Scientist: The target is a GyrI-like domain-containing protein from Tessaracoccus.

Target sequence: MTDTTDPTTPQVVNRDPATTAAVRAHERMDNLAQLYDRAFPALAEVLGQQGLEHGAPFGMYGPVDEGVVDIEIGFTTSAPVEPSGDVVPGQLPGGEYATMTHVGPYDGLGASWEALGQWIKEQGRTSGQTVFEVYTDDPVGSDPAALRTDLFWSLV

Starting minibinder: DDDYYFYFIQFLSSFLGQYFKMKKLIEKNAKNEEEKKRLDAFVSEAFTKMFTQSYEELEKKLQ

Modelled complex:
């Protein structure tokens, strides 16, 4: 089905930096599940202990070199978290971004990133090195066909 | 460089999204801590194996 009735339109936005609580890793690609297993429980525990209000979870992808990726996962927060174990305060960098909303199951995220990257080229722009996604809807409680994920790719 | 990073984002985003959903499902639906631990281990091992195989195939395409 190539129906475009679900509106997802790439656009350029400027964002202020967003405060986060995050776990950062320089991680082998074949070890990412174990990173998630360590990171999410730690984030949940620390944010709960500190009573810190937080927004949606995010994943931020840095450089990849020979099967190793810089990755940061966490939550946006109302204030900086007090560091505890692997959980540190951080930020989603501000600046100019190409953005679109992916609507649907997560197995389609790759196609949406491809579309966004191609759109950047069609606009005559150059992509930067900051890439993150925000999981704005709870995947368990949401209609899979309406599940939203916001994609952000920095521009130079 | 941008092309390599671009293909990586496609693969990585889909994998991590699916894994995130599975972990949320376990958290919401596991009956007790013993079952949660068992399901966490099972999902972690299954996804790691599937991811490794898929990543090796992606690297061949990028050669």
């Amino acid at each position: 089905m190539t129906d475009t009735t679900d509106p997802t339109t790439p656009q350029v936005v400027n964002r202020d930096p967003a405060t986060t609580a995050a776990v950062r890793a320089h991680e082998r690609m074949d070890n990412l599940a174990q990173l998630y297993d360590r990171a999410f429980p730690a984030l949940a525990e620390v944010l709960g202990q500190q009573g810190l209000e937080h927004g949606a979870p995010f994943g931020m992808y840095g450089p990849v070199d020979e099967g190793v990726v810089d990755i940061e996962i966490g939550f946006t927060t109302s204030a900086p978290v007090e560091p505890s174990g692997d959980v540190v305060p951080g930020q989603l960098p501000g600046g100019e971004y190409a953005t679109m909303t992916h609507v649907g199951p997560y197995d389609g995220l790759g196609a949406s990133w491809e579309a966004l990257g191609q759109w950047i080229k069609e606009q005559g722009r150059t992509s930067g090195q900051t890439v993150f996604e925000v999981y704005t809807d709870d995947p368990v409680g949401s209609d899979p066909a309406a599940l939203r994920t916001d994609l952000f790719w920095s521009l130079v | 460089d941008d092309d390599y990073y671009f293909y990586f984002i496609q693969f990585l985003s889909s994998f991590l999204g699916q894994y995130f959903k599975m972990k949320k499902l376990i958290e919401k639906n596991a009956k007790n801590e013993e079952e949660k631990k068992r399901l966490d281990a099972f999902v972690s091992e299954a996804f790691t194996k599937m991811f490794t195989q898929s990543y090796e195939e992606l690297e061949k395409k990028l050669q």

Colleague: All structures and binding outcomes here are computed predictions, with no measurements behind them.

Scientist: Take the binder's Ser14 to Glu, Met50 to Lys and Phe51 to Leu. Ser14 hydrogen-bonds to the backbone of the target's Asp107, Met50 has no lasting contact, and Phe51 rests on target Met29, Asp30 and Leu32. Are these changes bad news for binding?

Colleague: No, they're predicted to be good news, and this becomes the running best. Glu14 lies along target Asp107, Leu109 and Gly110, hydrogen-bonding to Gly110's backbone. Leu51 keeps Met29 and Leu32, and Lys50 stays clear. Glutamate's reach may help, but no change is isolated.

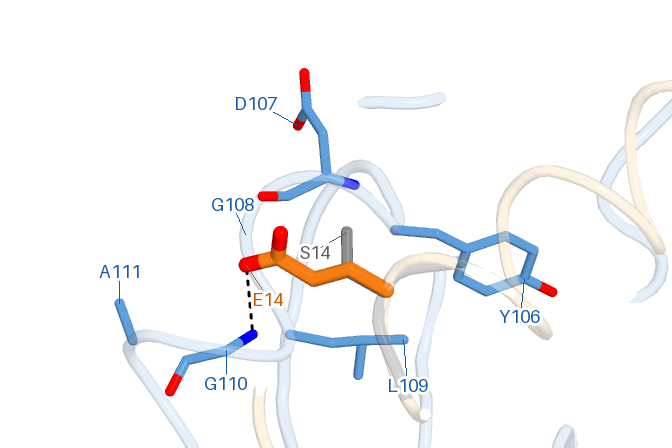
Ser14 to Glu beside target Asp107, Leu109 and Gly110, with the old side chain gray, the new orange and target residues blue. Only one of the repeated predictions is pictured each time, with dashes for its possible hydrogen bonds; a bond that most other predictions lack is treated as absent in the text.

Scientist: Tyr19 touches the target's Ala33 and Tyr36 and hydrogen-bonds to its Asp37. Does Tyr19 to Phe, with Leu51 to Met, enhance affinity over the running best?

Colleague: No, predicted affinity is comparable, so neither is kept. Met51 touches what leucine did. Phe19 retains Ala33 and Tyr36 but loses Asp37, suggesting that hydrogen bond is dispensable here.

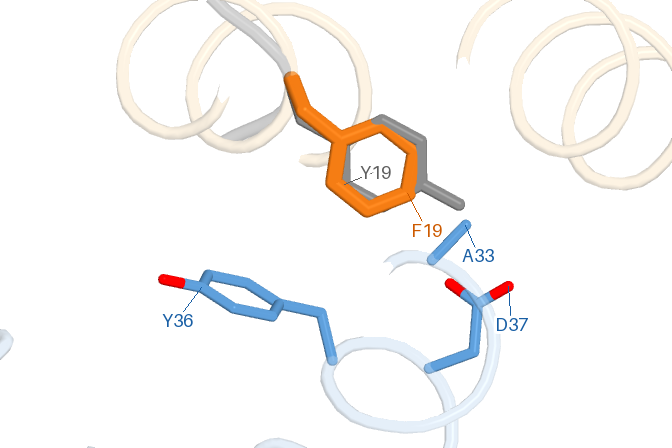
Tyr19 to Phe near target Ala33, Tyr36 and Asp37.

Scientist: Phe8, in the binder's first helix, covers target Met29, Val64 and Val69. Good or bad for binding: Phe8 to Val?

Colleague: Good, the predictions say, and it's carried forward. Val8 touches only Val64, while the binder's Leu12 now reaches Val69. Perhaps removing the ring lets neighbors settle closer.

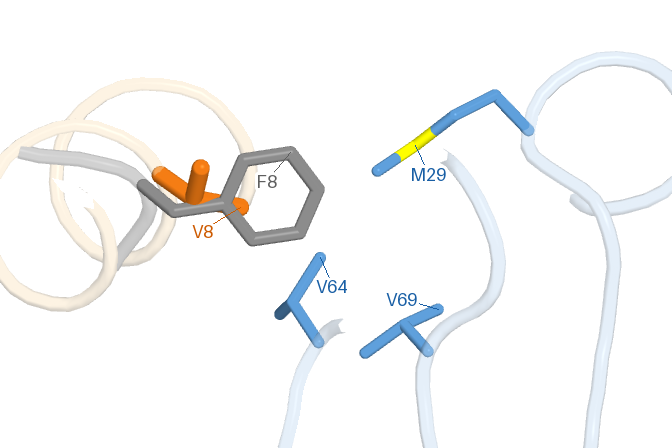
Phe8 to Val near target Met29, Val64 and Val69.

Scientist: Leu12 sits against target Met29, Tyr61 and Val69, and Glu14 bonds to target Gly110. Would you expect Leu12 to Val with Glu14 to Leu to help engagement?

Colleague: No, they should hinder it severely, so both are dropped. Val12 keeps Tyr61 but trades Met29 and Val69 for target Leu32. Leu14 touches only Asp107, and its side chain cannot hydrogen-bond. Either loss could matter.

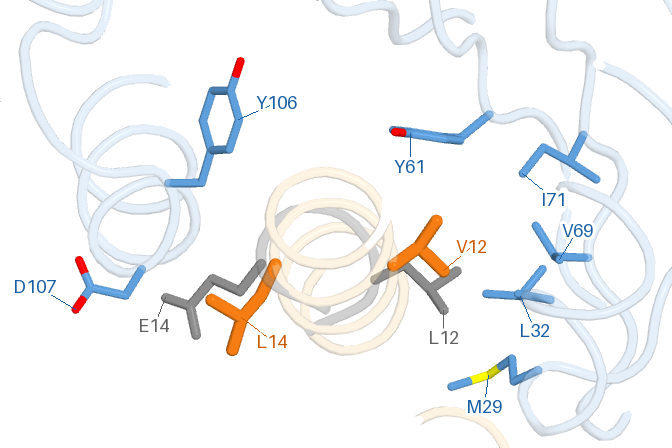
Leu12 to Val and Glu14 to Leu, with target Met29, Tyr61, Val69 and Asp107.

Scientist: Lys24 forms a salt bridge with target Asp138 and touches Pro139, while Tyr19 lies on the target helix bearing Tyr36. Are Tyr19 to Val and Lys24 to Tyr harmful or helpful?

Colleague: Very harmful in the prediction, and neither stays. The variant has no reliable placement, so I can only suspect the lost ring at 19 or charge at 24.

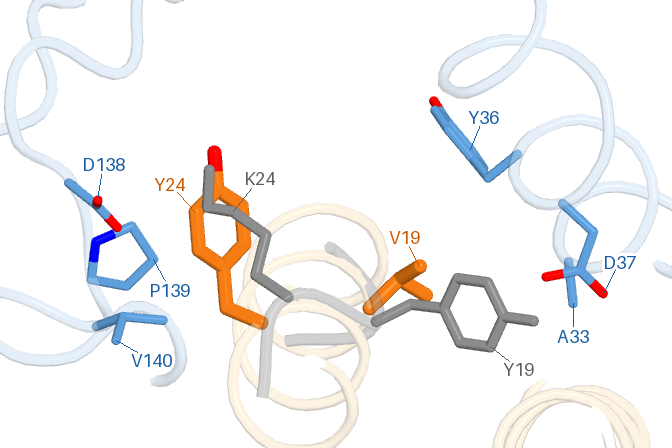
Tyr19 to Val and Lys24 to Tyr, with target Tyr36, Asp37, Asp138 and Pro139.

Scientist: Gln18 touches target Tyr106 and Asp107, and Lys23 pairs with target Asp37. Is combining Leu12 to Val, Gln18 to His and Lys23 to Tyr bad news?

Colleague: Yes, predicted binding is far worse, and the running best stands. His18 hydrogen-bonds to Asp107, but Tyr23 exchanges the salt bridge for contact with target Phe40 and Pro41. Val12 again loses Met29 and Val69, making it a suspect, though it never appears alone.

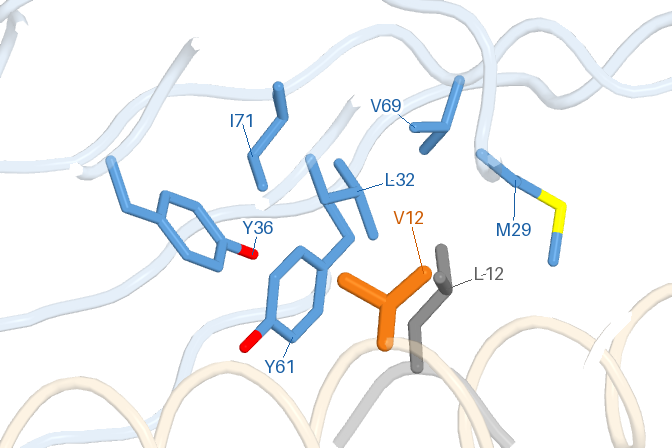
Leu12 to Val near target Met29, Leu32, Tyr61 and Val69.

Scientist: Tyr5 hydrogen-bonds to the backbone of target Tyr61 and touches Gly62 and Val131. Phe47 and Tyr19 both meet target Ala33. Do Tyr5 to Thr, Tyr19 to Leu and Phe47 to Asn enhance affinity?

Colleague: No, computed affinity is greatly diminished, so they're discarded. Thr5 only grazes the target, Leu19 loses Asp37, and Asn47 makes no lasting contact. Removing these rings together probably strips away too much packing.

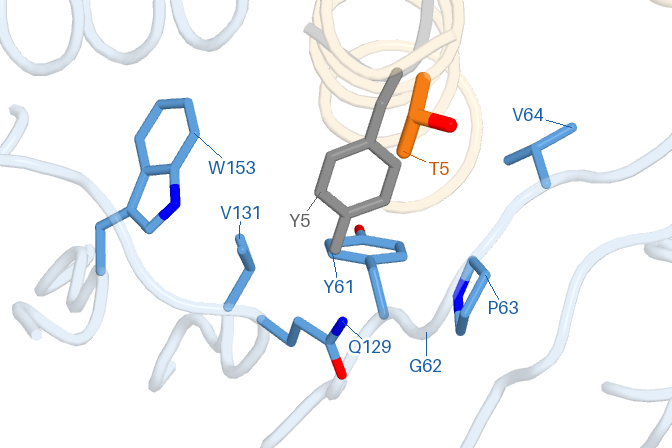
Tyr5 to Thr near target Tyr61, Gly62 and Val131.

Scientist: Thr48, in the second helix, touches target Asp30. Good or bad: Thr48 to Phe?

Colleague: Very bad, as modelled, so threonine stays. No dependable bound arrangement emerges. A bulky ring may not fit beside that aspartate.

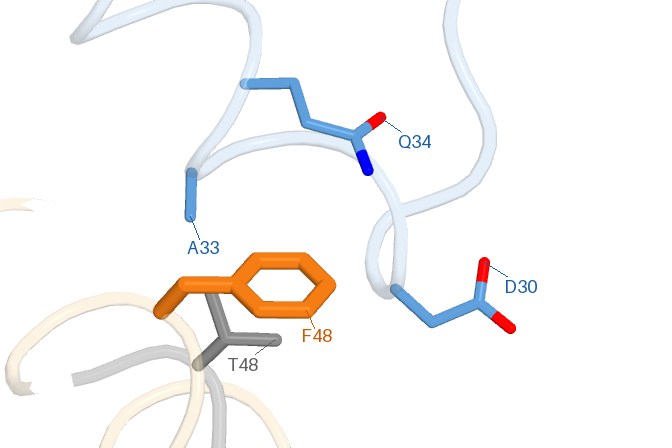
Thr48 to Phe near target Asp30, Ala33 and Gln34.

Scientist: Phe6 nestles against target Trp113, Glu114, Gly117 and Trp153. Would you expect Phe6 to Tyr to help?

Colleague: No, it should hinder engagement, and it isn't kept. Tyr6 gains a hydrogen bond to Glu114's backbone but loses Trp113 and Gly117. Accommodating the hydroxyl may shift the ring from a better position.

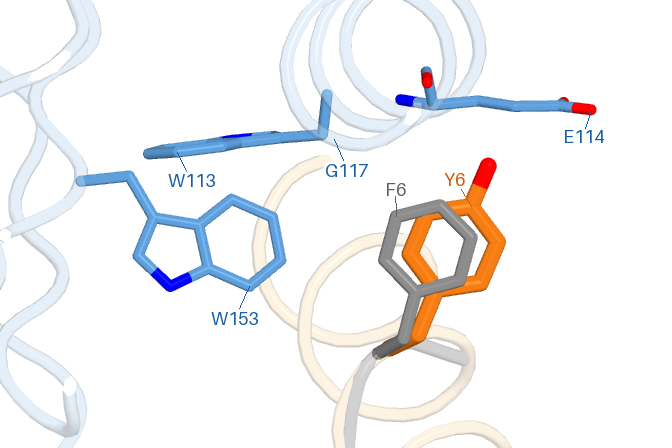
Phe6 to Tyr among target Trp113, Glu114, Gly117 and Trp153.

Scientist: Ser13 hydrogen-bonds to target Trp113 and Glu133, while Glu14 and Tyr19 bond to target Gly110 and Asp37. Harmful or helpful: Ser13 to Thr, Glu14 to Lys and Tyr19 to Lys?

Colleague: Predicted to be very harmful, so none survives. The placement is too uncertain to read contacts. Threonine could crowd the serine's site, or either lysine could disrupt packing.

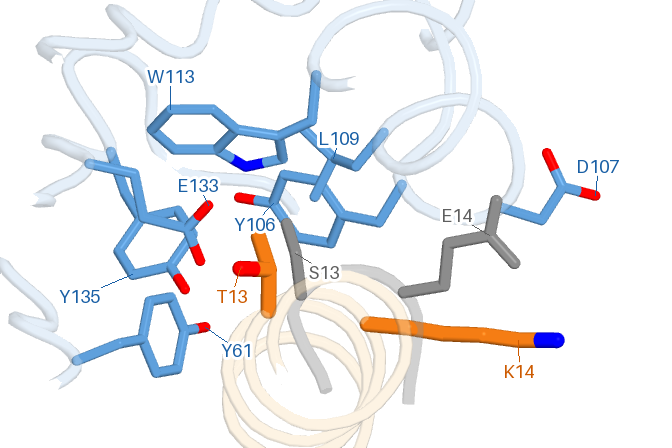
Ser13 to Thr and Glu14 to Lys, laid onto the earlier design's pose near target Asp107, Trp113 and Glu133.

Scientist: Ile9 contacts target Tyr61, Trp113, Val131 and Trp153, whereas Phe42 has no regular partner on the target. Are Ile9 to Val and Phe42 to Glu bad news?

Colleague: No, good news for predicted binding, and both join the running best. Val9 keeps only Tyr61 and Trp113, and Glu42 stays off the target. The contacts don't explain the gain or show which change supplies it.

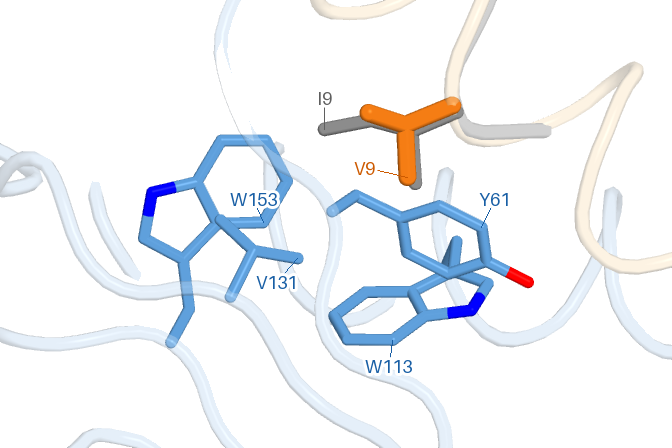
Ile9 to Val among target Tyr61, Trp113, Val131 and Trp153.

Scientist: Phe20 lies against target Phe40, Pro57, Tyr135 and Pro139. Does the Phe20 to Leu variant show enhanced affinity?

Colleague: No, predicted affinity is diminished, so phenylalanine stays. Leu20 loses Pro139 while keeping the rest. A broad ring probably spans these aromatic and proline residues better.

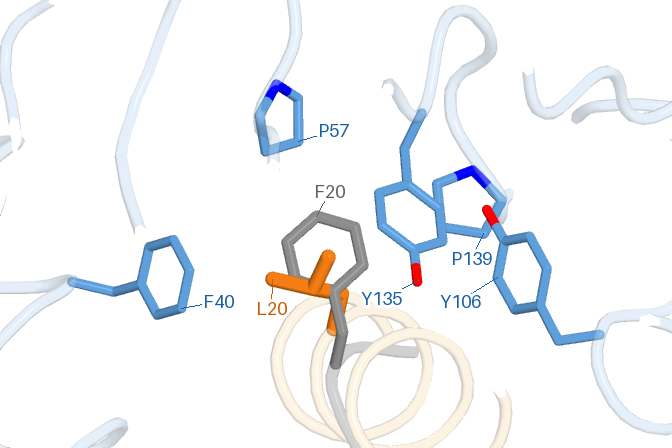
Phe20 to Leu among target Phe40, Pro57, Tyr135 and Pro139.

Scientist: Gln10 touches target Gly110 and Glu114, and Ser44 just brushes target Ala33 and Asp37. Good or bad: Gln10 to Thr with Ser44 to Gly?

Colleague: Bad for computed binding, and neither is retained. Thr10 swaps Glu114 for target Trp113, and Gly44 only skims Ala33. Both residues favor helices less than those they replace, which may contribute.

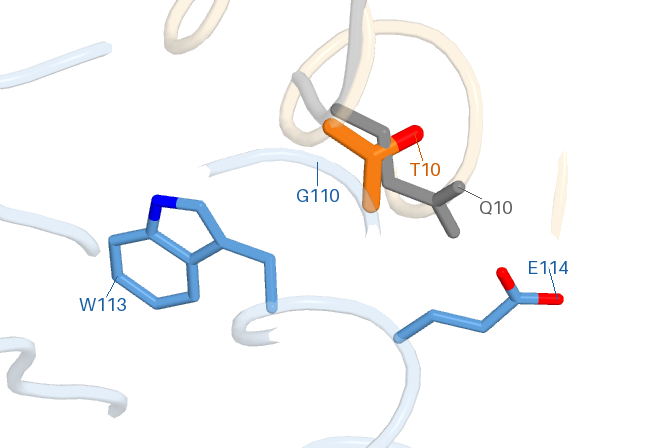
Gln10 to Thr near target Gly110, Trp113 and Glu114.

Scientist: Phe6 and Phe20 occupy the target's patches around Trp153 and Tyr135, and Glu14 reaches its Gly110. Would you expect Phe6 to Ser, Glu14 to Asp and Phe20 to Val to help?

Colleague: No, they should hinder engagement greatly, and all are dropped. The modelled position is unreliable, but shortening all these side chains plausibly leaves the helix poorly anchored.

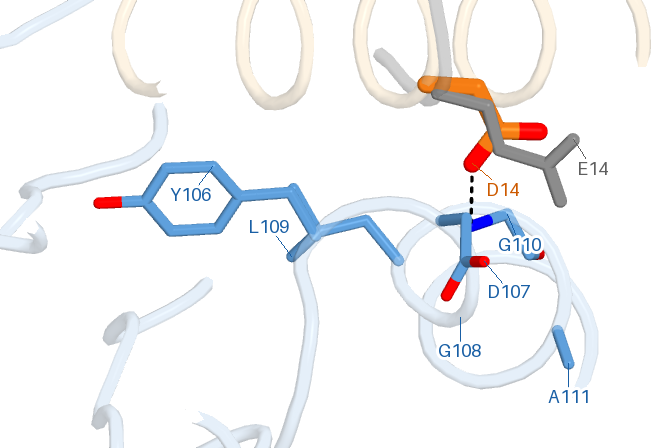
Glu14 to Asp near target Asp107, Leu109 and Gly110.

Scientist: Lys21 rests on target Tyr106 and Pro139, beside Phe20's patch. Is Phe20 to Leu with Lys21 to Ile harmful or helpful?

Colleague: Very harmful by prediction, more so than Leu20 alone, so the running best holds. Leu20 again misses Pro139. Ile21 keeps lysine's partners, but the binder's Gln18 loses Tyr106 and Asp107. The branched side chain may displace that neighbor.

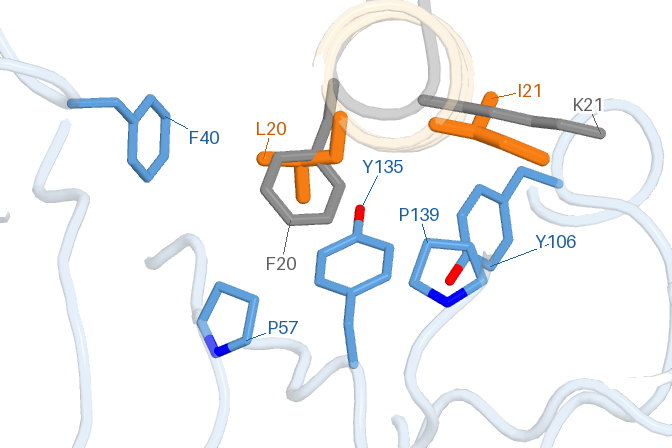
Phe20 to Leu and Lys21 to Ile, with target Phe40, Tyr106, Tyr135 and Pro139.

Scientist: Tyr5 bonds to target Tyr61 and now touches Val64, Val131 and Trp153, which Phe6 also meets. Are Tyr5 to Leu and Phe6 to Tyr bad news?

Colleague: Yes, predicted binding weakens, so neither stays. Leu5 touches only target Gln129, and Tyr6 again bonds to Glu114's backbone while losing Trp113. Tyr6 was unfavorable by itself, so Leu5's share is unclear.

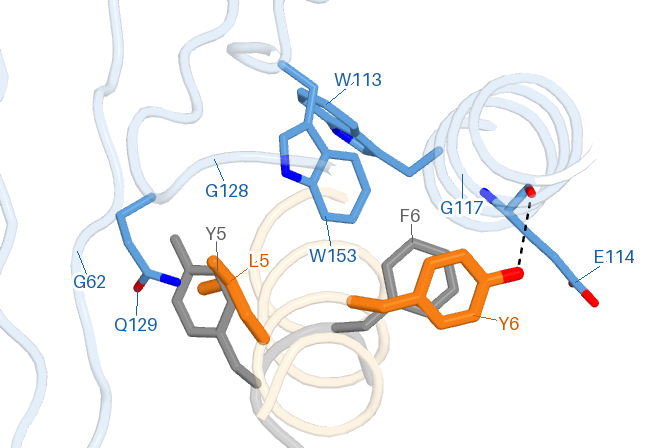
Tyr5 to Leu and Phe6 to Tyr, with target Trp113, Glu114, Gln129 and Trp153.

Scientist: Thr52 only lightly touches target Asp30. Does Thr52 to Val enhance affinity over the running best?

Colleague: Yes, predicted affinity is enhanced, and valine is kept. It settles against Asp30, and the binder's Leu51 regains target Leu32. Replacing a hydroxyl with a methyl may seat the second helix more snugly.

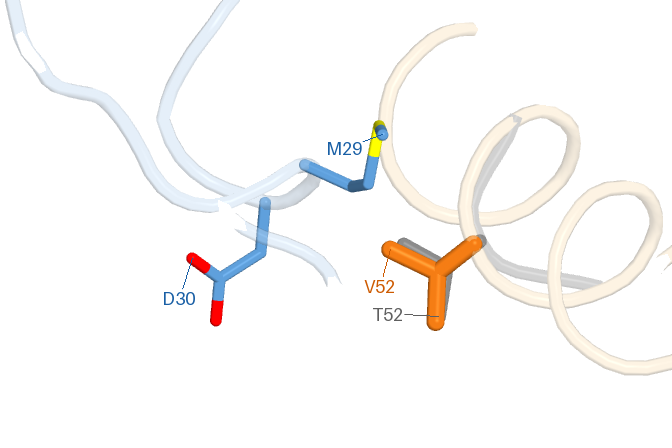
Thr52 to Val near target Met29 and Asp30.

Scientist: Which design is best overall?

Colleague: That variant, which is predicted to bind far better than the start, with a confidently modelled interface. It carries Phe8 to Val, Ile9 to Val, Ser14 to Glu, Phe42 to Glu, Met50 to Lys, Phe51 to Leu and Thr52 to Val.

Final sequence: DDDYYFYVVQFLSEFLGQYFKMKKLIEKNAKNEEEKKRLDAEVSEAFTKKLVQSYEELEKKLQ

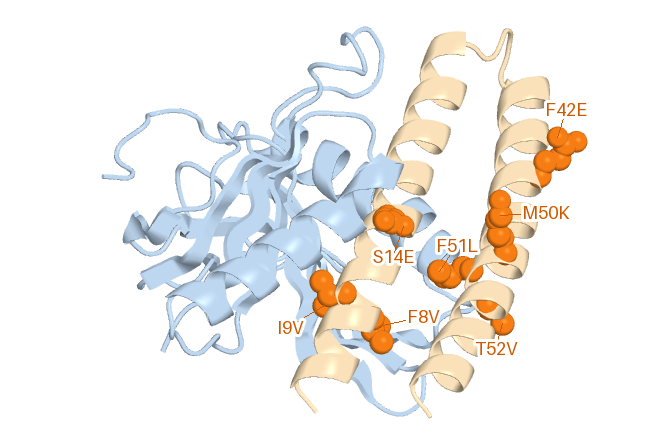
The final complex, with the target pale blue, the binder pale orange and side chains that differ from the start as orange spheres.

Scientist: What does this target want from a binder?

Colleague: The predictions favor a first helix with phenylalanine at 6, by the target's Trp153, and at 20, between its Phe40 and Pro139. Valine suits 8 and is accommodated at 9. The second helix does well with compact side chains near target Met29 and Asp30: Thr48, Leu51 and Val52.

Evidence from combined changes also favors aromatic rings at 5 and 19, leucine's reach at 12, and polar partners: Ser13 for target Trp113 and Glu133, Glu14 for its Gly110 backbone, and Lys23 for its Asp37.

The predictions argue against a hydroxyl on the ring at 6, a smaller residue at 20, isoleucine at 21 alongside Leu20, and a bulky ring at 48. They also suggest that an extra hydrogen bond or a larger side chain is no substitute for a good fit.